Designing a minibinder against a putative transposase

How can a small protein grip a surface that mixes charged side chains with scattered hydrophobic ones? Burying a charge costs hydration, and a nonpolar contact pays only when the shapes fit. The site considered here, on a putative transposase from the methanotrophic gill symbiont of Bathymodiolus platifrons, poses both problems. Its glutamates and arginines lie among leucines and aromatic residues, spread over strands, loops and helices.

Target sequence: MDNKPKLPRHHVARQKLCLRATTDYWVNAMDGQPFMVINKAVDPGMIKVIENDILPQLEKRLPTFVNAEELKSDPLLHRFTLVCDRESYSPPFFKRMKAQRVACLTYHKYPGENWPEEEFLPYAVTLSSGEQTQLNLAERGHCLSNGLWVREIRKLSQKGHQTSIIGTDYRSEMIPLAVAMFAR

Starting binder, 64 residues: MKPKEAKKKIDELLEKFGISQSLFNLDLEEGDEVEIEKDEPPNAYTIRVYKKGKLRQRAIIYEP

Co-folded model of the target and the binder:
Amino acid sequence: MDNKPKLPRHHVARQKLCLRATTDYWVNAMDGQPFMVINKAVDPGMIKVIENDILPQLEKRLPTFVNAEELKSDPLLHRFTLVCDRESYSPPFFKRMKAQRVACLTYHKYPGENWPEEEFLPYAVTLSSGEQTQLNLAERGHCLSNGLWVREIRKLSQKGHQTSIIGTDYRSEMIPLAVAMFAR
Amino acid sequence: MKPKEAKKKIDELLEKFGISQSLFNLDLEEGDEVEIEKDEPPNAYTIRVYKKGKLRQRAIIYEP
């Protein structure tokens, strides 16, 4: 899954709003094509929408991308990766998804201290527009409070700002994951 | 270590953990010096590739 688009210009669905507000959850394939839209009259939160609505629909619709033999031989291989906004950050949720062989990728809510800038390497990337740009990226393994190891990837901006993503997709190449989150 | 020795050790790790070699890609070149470090706690191996003392590439093998 390339990335899940942010809600259409309205990030207010996560706030205390009146019951008239509706929330659209857009799910896109890795190539950016819309796959499904889940509309909720009252927003129960992204994690509940994922578990109660999105996953059951994906189970019905997705072809098998990874065969059962490969999944058995590599416990860290996942059927697919959900690329989500920061509101999906939940170590217990990551564990539940991993148990179903579903990887998650999200922004790191509390990344802590900056990493040394020497750890970041420049990578040339091509955007979907055809534009070529550069991302300065670094990666570390990280253990969450519940004992779950995650993959942490950071981007270093020209101003020295570090943006962090974490996830349980251990087997995808780093650059595609970084592009999905950082270079939209 | 040198690229040929590093490739052998990396291939052994991939086989040990059941990781398909098609899912792992690391470009080793003549003149590279490779370090393989087992992270603590031991849930990953970090591979660093240097050329003339400068970090050129990094990869991590996460173990189950």

In the starting model, the binder's third strand lays L55, R58, I60 and Y62 across the site, while its loop residues G18, I19, P41, N43 and P64 add further contacts. All structures and binding outcomes here are computed predictions, and none is measured. Mutations are always in the binder, and each design is made from and compared with the current lead, initially the starting binder.

1. D27E lengthens an acidic loop residue that has no stable contact with the target. The mutation is predicted to be neutral, and the lead is unchanged. E27 finds no partner either, so an extra methylene with the same charge probably has little to act on.

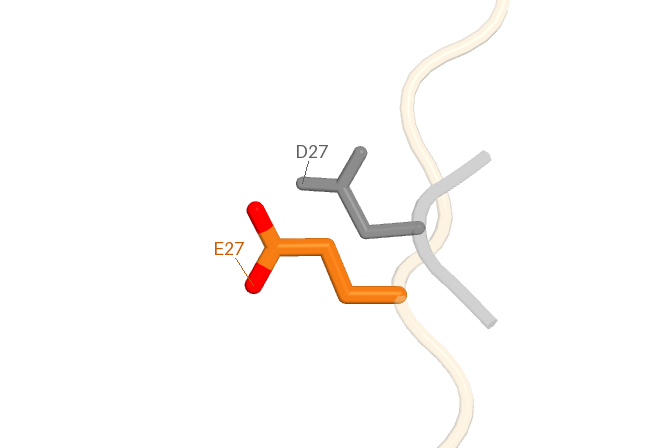
Close-up of D27E, with no target residue near enough to draw; close-ups show the old side chain in gray, the new one in orange and target residues in blue. Only one of the repeated predictions is pictured each time, with dashes for its possible hydrogen bonds; only those that persist from model to model count as bonds in the text.

2. Q21N/N25K alters two loop positions. Q21 has no lasting target contact, and N25 only grazes target E173. Predicted affinity rises sharply, and this design becomes the current lead. N21 remains free of the target, while K25 packs against E173. A long, positive side chain plausibly suits that glutamate, although neither mutation is tested alone.

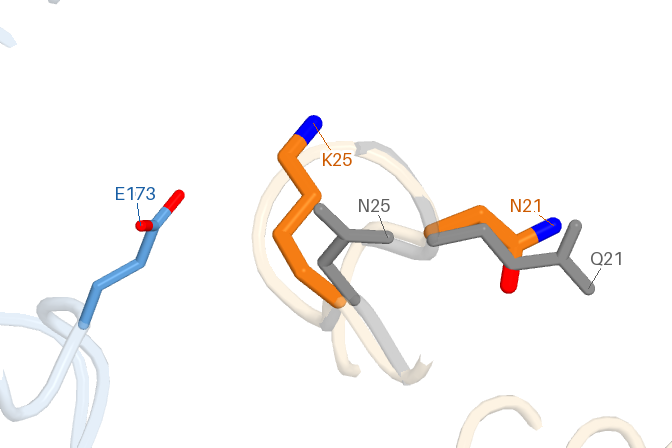
Q21N/N25K, shown with target E173.

3. L23T/P64R replaces a loop leucine resting on target L77 and the terminal proline resting on target P75. Computed binding goes down steeply, and both mutations are dropped. The model cannot place this binder with confidence. Two nonpolar contacts have been handed to polar or charged side chains, and either exchange could be responsible.

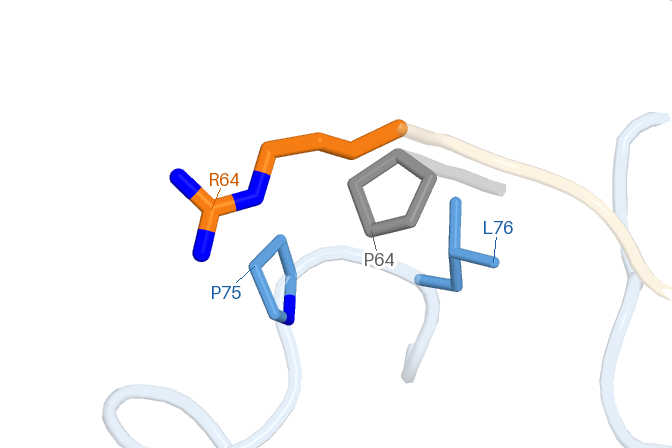
P64R, shown with target P75 and L76.

4. L23A/E30D/I60T combines three mutations. L23 contacts target L77, the loop residue E30 has no regular partner, and I60 in the third strand lies against target E139 and R140. The design is a far poorer predicted binder and is set aside. No reliable pose emerges. Lost hydrophobic surface at 23 or 60 is a reasonable suspect, since even charged target residues offer aliphatic stems to pack against, but the effects cannot be separated.

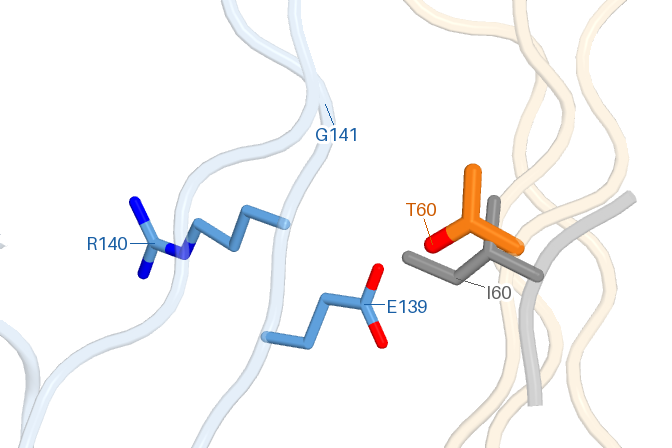
I60T, shown with target E139, R140 and G141.

5. P64V exchanges the proline on target P75 for another small hydrophobic residue. It underperforms in silico by a wide margin, so proline stays. V64 packs on target L76 instead, and the backbone hydrogen bond from binder G18 to target S73 disappears. Hydrophobicity alone is evidently insufficient here. The shape and rigidity of the proline ring may help seat the binder against this target loop.

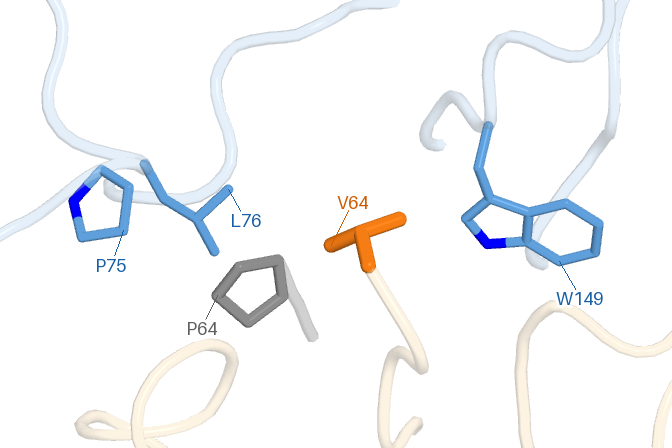
P64V, shown with target P75, L76 and W149.

6. I19G removes the loop side chain that packs against target R171. Predicted affinity falls sharply, and the mutation is rejected. The binder no longer has a well-defined placement. Glycine offers the arginine no side chain to lie against and also loosens the backbone next to G18, either of which could explain the loss.

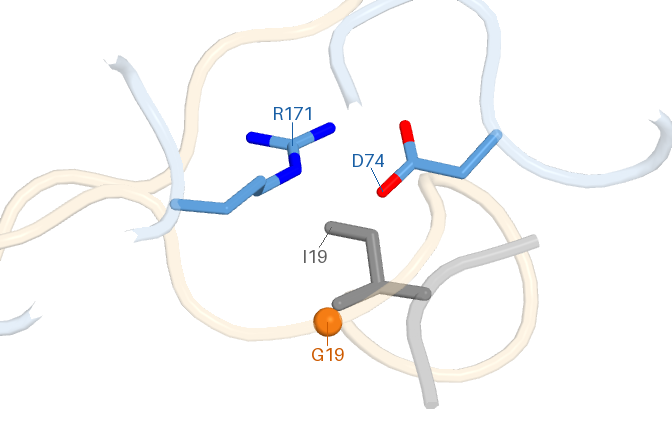
I19G, with the two designs superposed and target D74 and R171 drawn.

7. R56W puts a large aromatic ring in the third strand, where arginine only brushes target L121. The change is predicted to be strongly deleterious and is not kept. No dependable pose is found, and the faint original contact does not explain so large an effect. Tryptophan may be too bulky here, or the positive charge may matter near target E118 and E119.

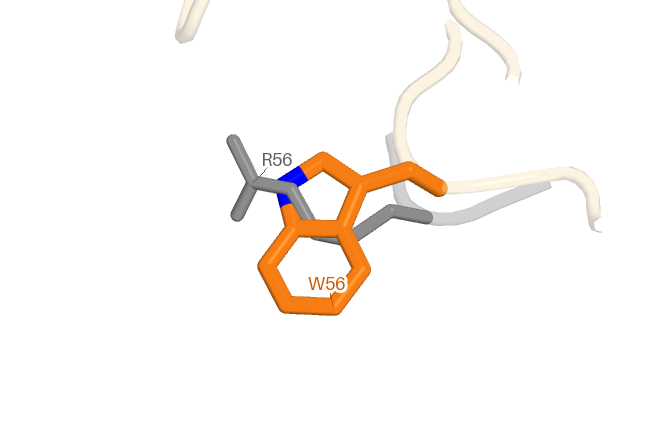
R56W, with no target residue near enough to draw.

8. L55I/R58E/E63N changes two strand residues and one in the terminal loop. L55 packs on target L121, and E63 just reaches target L76. R58 hydrogen-bonds to the backbone of target E119 and rests on target A138. Computed binding goes down heavily, leaving the lead as it is. The pose becomes uncertain. R58E is the chemical suspect, because it replaces a hydrogen-bond donor with a negative charge among target glutamates, though the other mutations may contribute.

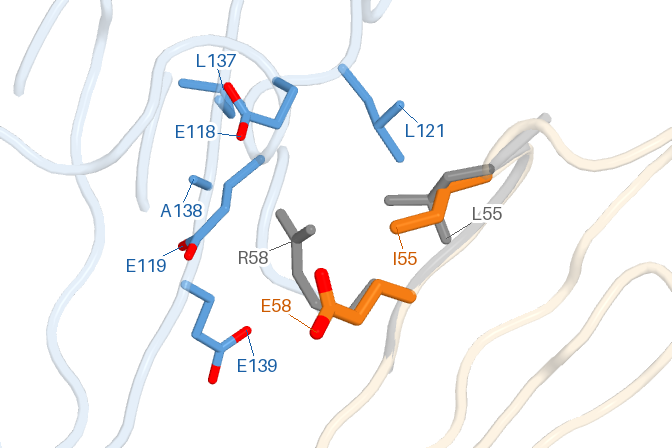
L55I/R58E, with the two designs superposed and target E118, E119, L121, L137, A138 and E139 drawn.

9. E63V makes the residue that skims target L76 nonpolar. This design outperforms the current lead in silico and replaces it. V63 still makes only glancing contact with L76, but binder L23 now packs on target R171. The benefit may be indirect, with the loss of a charge or a stiffer chain end letting the binder settle differently.

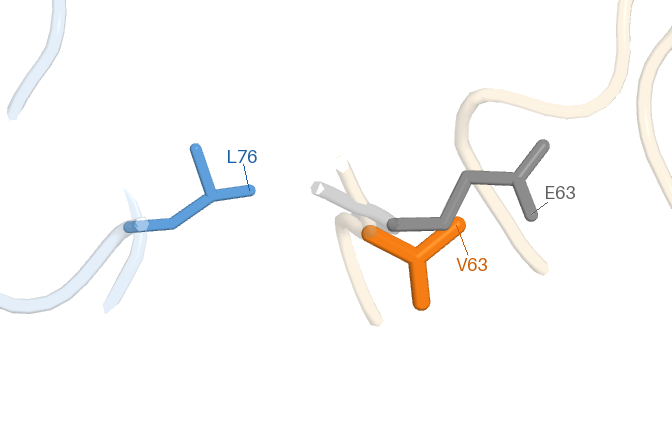
E63V, shown with target L76.

10. S20N/N43M/L55F touches three parts of the interface. S20 grazes target E70, N43 both hydrogen-bonds to and packs on target W149, and L55 lies on target L121. Predicted affinity rises, and all three mutations are carried forward. N20 remains marginal, and M43 gives up the W149 contacts. F55, however, spans target E119 and L121, while binder R58 gains a hydrogen bond to the backbone of target L137. The broader ring is a plausible source of the gain, but this design cannot apportion the credit.

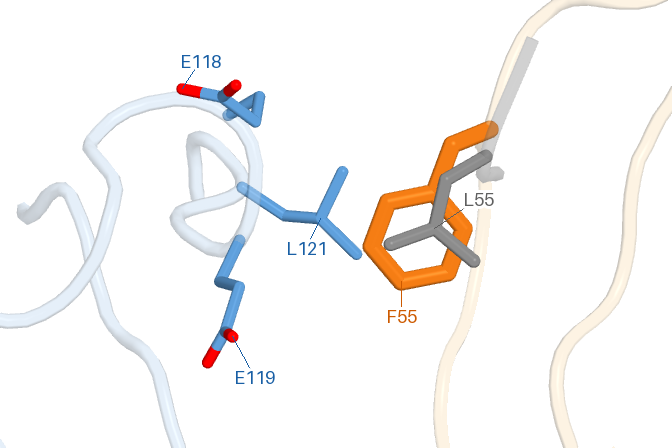
L55F, shown with target E118, E119 and L121.

11. I19L/P42M/I60F substitutes one hydrophobic residue for another at three positions. I19 packs on target R171, the loop residue P42 on target W149, and I60 on target E139 and R140. The result is a much poorer predicted binder and is discarded. L19 keeps R171, M42 adds target G141 to its W149 contact, and F60 retains only E139. Binder M43 reaches target L76 and Y170, and R58 trades its hydrogen bond to the target L137 backbone for one to the E139 backbone. The G18 bond to target S73 and the L23 contact with target R171 are lost. New contacts apparently fail to compensate for disturbing the existing fit.

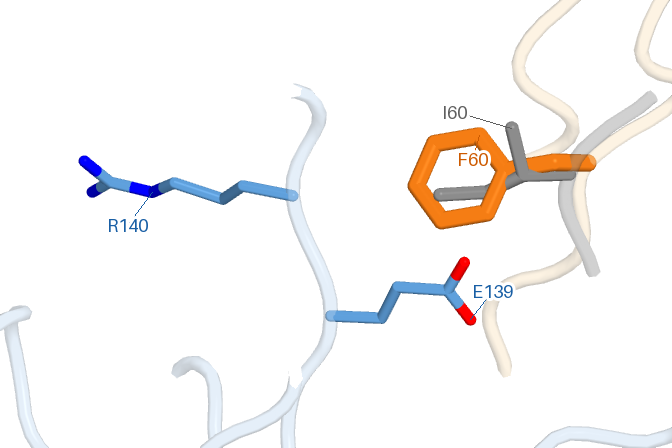
I60F, shown with target E139 and R140.

12. F55D/P64G replaces the ring covering target E119 and L121, along with the proline that now lies on both target P75 and L76. Computed binding goes down drastically, and the lead stands. The binder adopts a different pose, in which D55 has no stable partner and G64 forms a backbone-to-backbone hydrogen bond with target V37. Removing two separate packing contacts, while bringing an acid toward target glutamates, probably undermines the original arrangement.

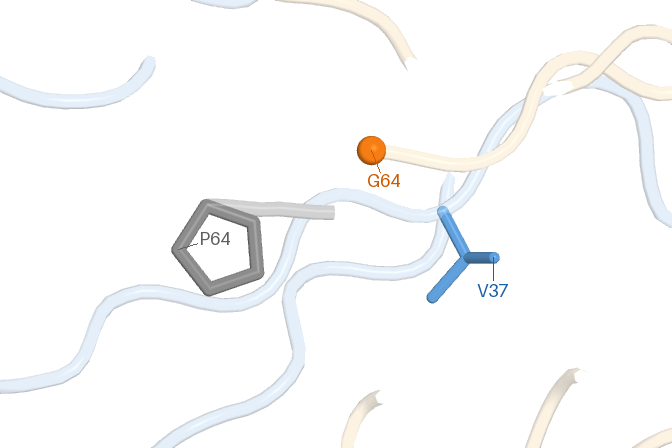
P64G, with the two designs superposed and target V37 drawn.

13. I19V/N20Y shortens the side chain on target R171 and enlarges its neighbor, which lightly touches target E70. The pair is predicted to be highly deleterious and is not retained. The pose shifts, V19 scarcely reaches R171, and Y20 has no consistent contact. Binder N21 gains packing and a hydrogen bond with target Y170, and L23 moves from target R171 to Y123, but the G18 bond to target S73 and the K25 contact with target E173 vanish. Valine may be too short to hold the loop in place, although the tyrosine could also displace it.

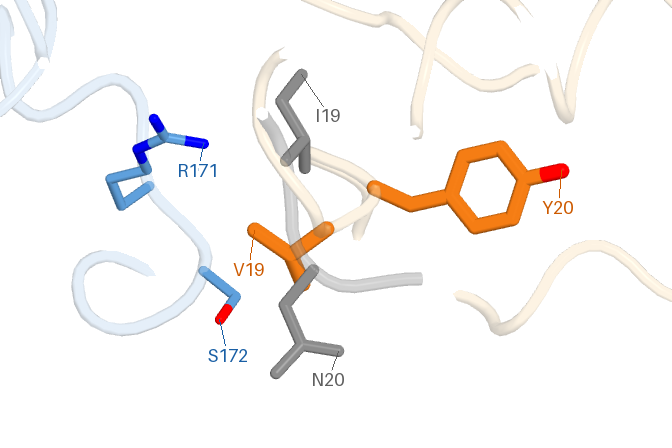
I19V/N20Y, with the two designs superposed and target R171 and S172 drawn.

14. F17L/N20L alters two peripheral contacts. F17, in the first helix, brushes target S73 and D74, and N20 brushes target E70. The design badly underperforms in silico, so neither mutation is adopted. Neither leucine engages the target steadily, and the G18 hydrogen bond to target S73 is lost again. The residues around G18 may matter more for positioning its backbone than for their own contacts.

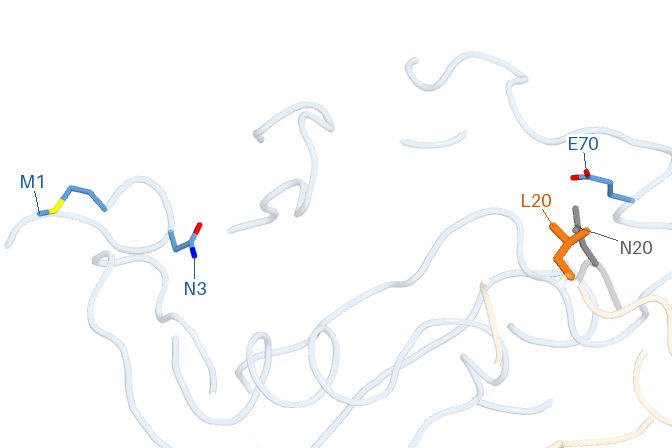
N20L, shown with target M1, N3 and E70.

15. F55I replaces the aromatic ring on target E119 and L121 with a branched aliphatic group. Predicted affinity falls, and phenylalanine is kept. I55 reaches only L121, while binder R58 loses both its hydrogen bond to the target L137 backbone and its packing on target A138. This single mutation suggests that the ring covers more target surface and also helps position R58.

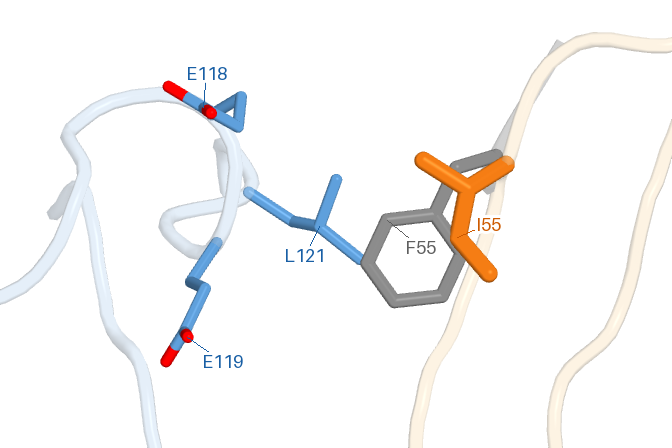
F55I, shown with target E118, E119 and L121.

16. P41Y/Y62P replaces a loop proline on target W149 and the strand's most extensively engaged residue. Y62 hydrogen-bonds to target E139, packs on target E139, R151 and Y170, and makes a backbone hydrogen bond to target R171. The design is a far poorer predicted binder, and the lead is unchanged. No credible pose is obtained. Proline lacks tyrosine's aromatic ring, hydroxyl and backbone NH, making Y62P the likelier cause, though a bulky Y41 may also interfere.

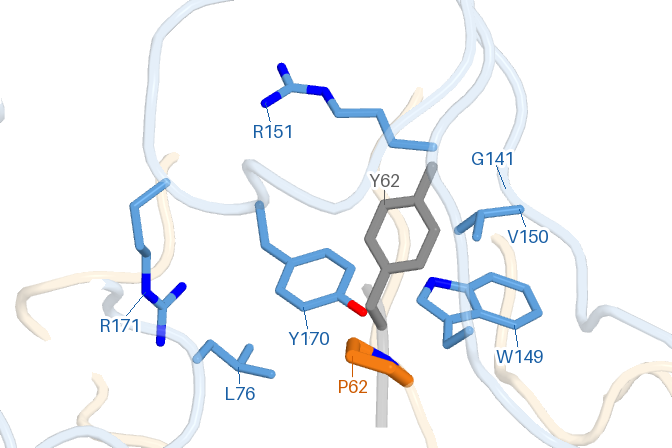
Y62P, shown with target L76, G141, W149, V150, R151, Y170 and R171.

The best design overall is design 10, which carries S20N/Q21N/N25K/N43M/L55F/E63V. Its predicted affinity is far above that of the starting binder, and its interface is modelled with confidence.

Final binder: MKPKEAKKKIDELLEKFGINNSLFKLDLEEGDEVEIEKDEPPMAYTIRVYKKGKFRQRAIIYVP

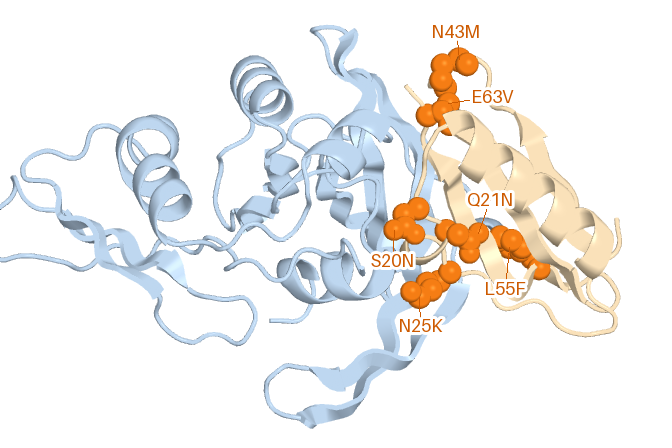
The final complex, with the target in pale blue, the binder in pale orange and side chains that differ from the start as orange spheres.

For this target, the predictions favor a strand with four well-matched side chains. These are an aromatic F55 over target E119 and L121, R58 donating hydrogen bonds to the target backbone at E119 and L137, a branched I60 on target E139 and R140, and Y62 among target E139, R151, Y170 and R171. Around the strand, they favor I19 and L23 against target R171, K25 beside target E173, prolines at 41 and 42 on target W149, a nonpolar V63, and P64 on target P75 and L76. Single mutations support I19, F55, R56, V63 and P64 most directly, while the other preferences rest on contacts and combined changes.

The predictions argue against shrinking the hydrophobic contacts, placing acids at 55 or 58, putting tryptophan at 56 or proline at 62, and assuming that similar nonpolar residues are interchangeable. They also favor preserving the backbone hydrogen bond from binder G18 to target S73, whose loss repeatedly accompanies a large fall in computed binding.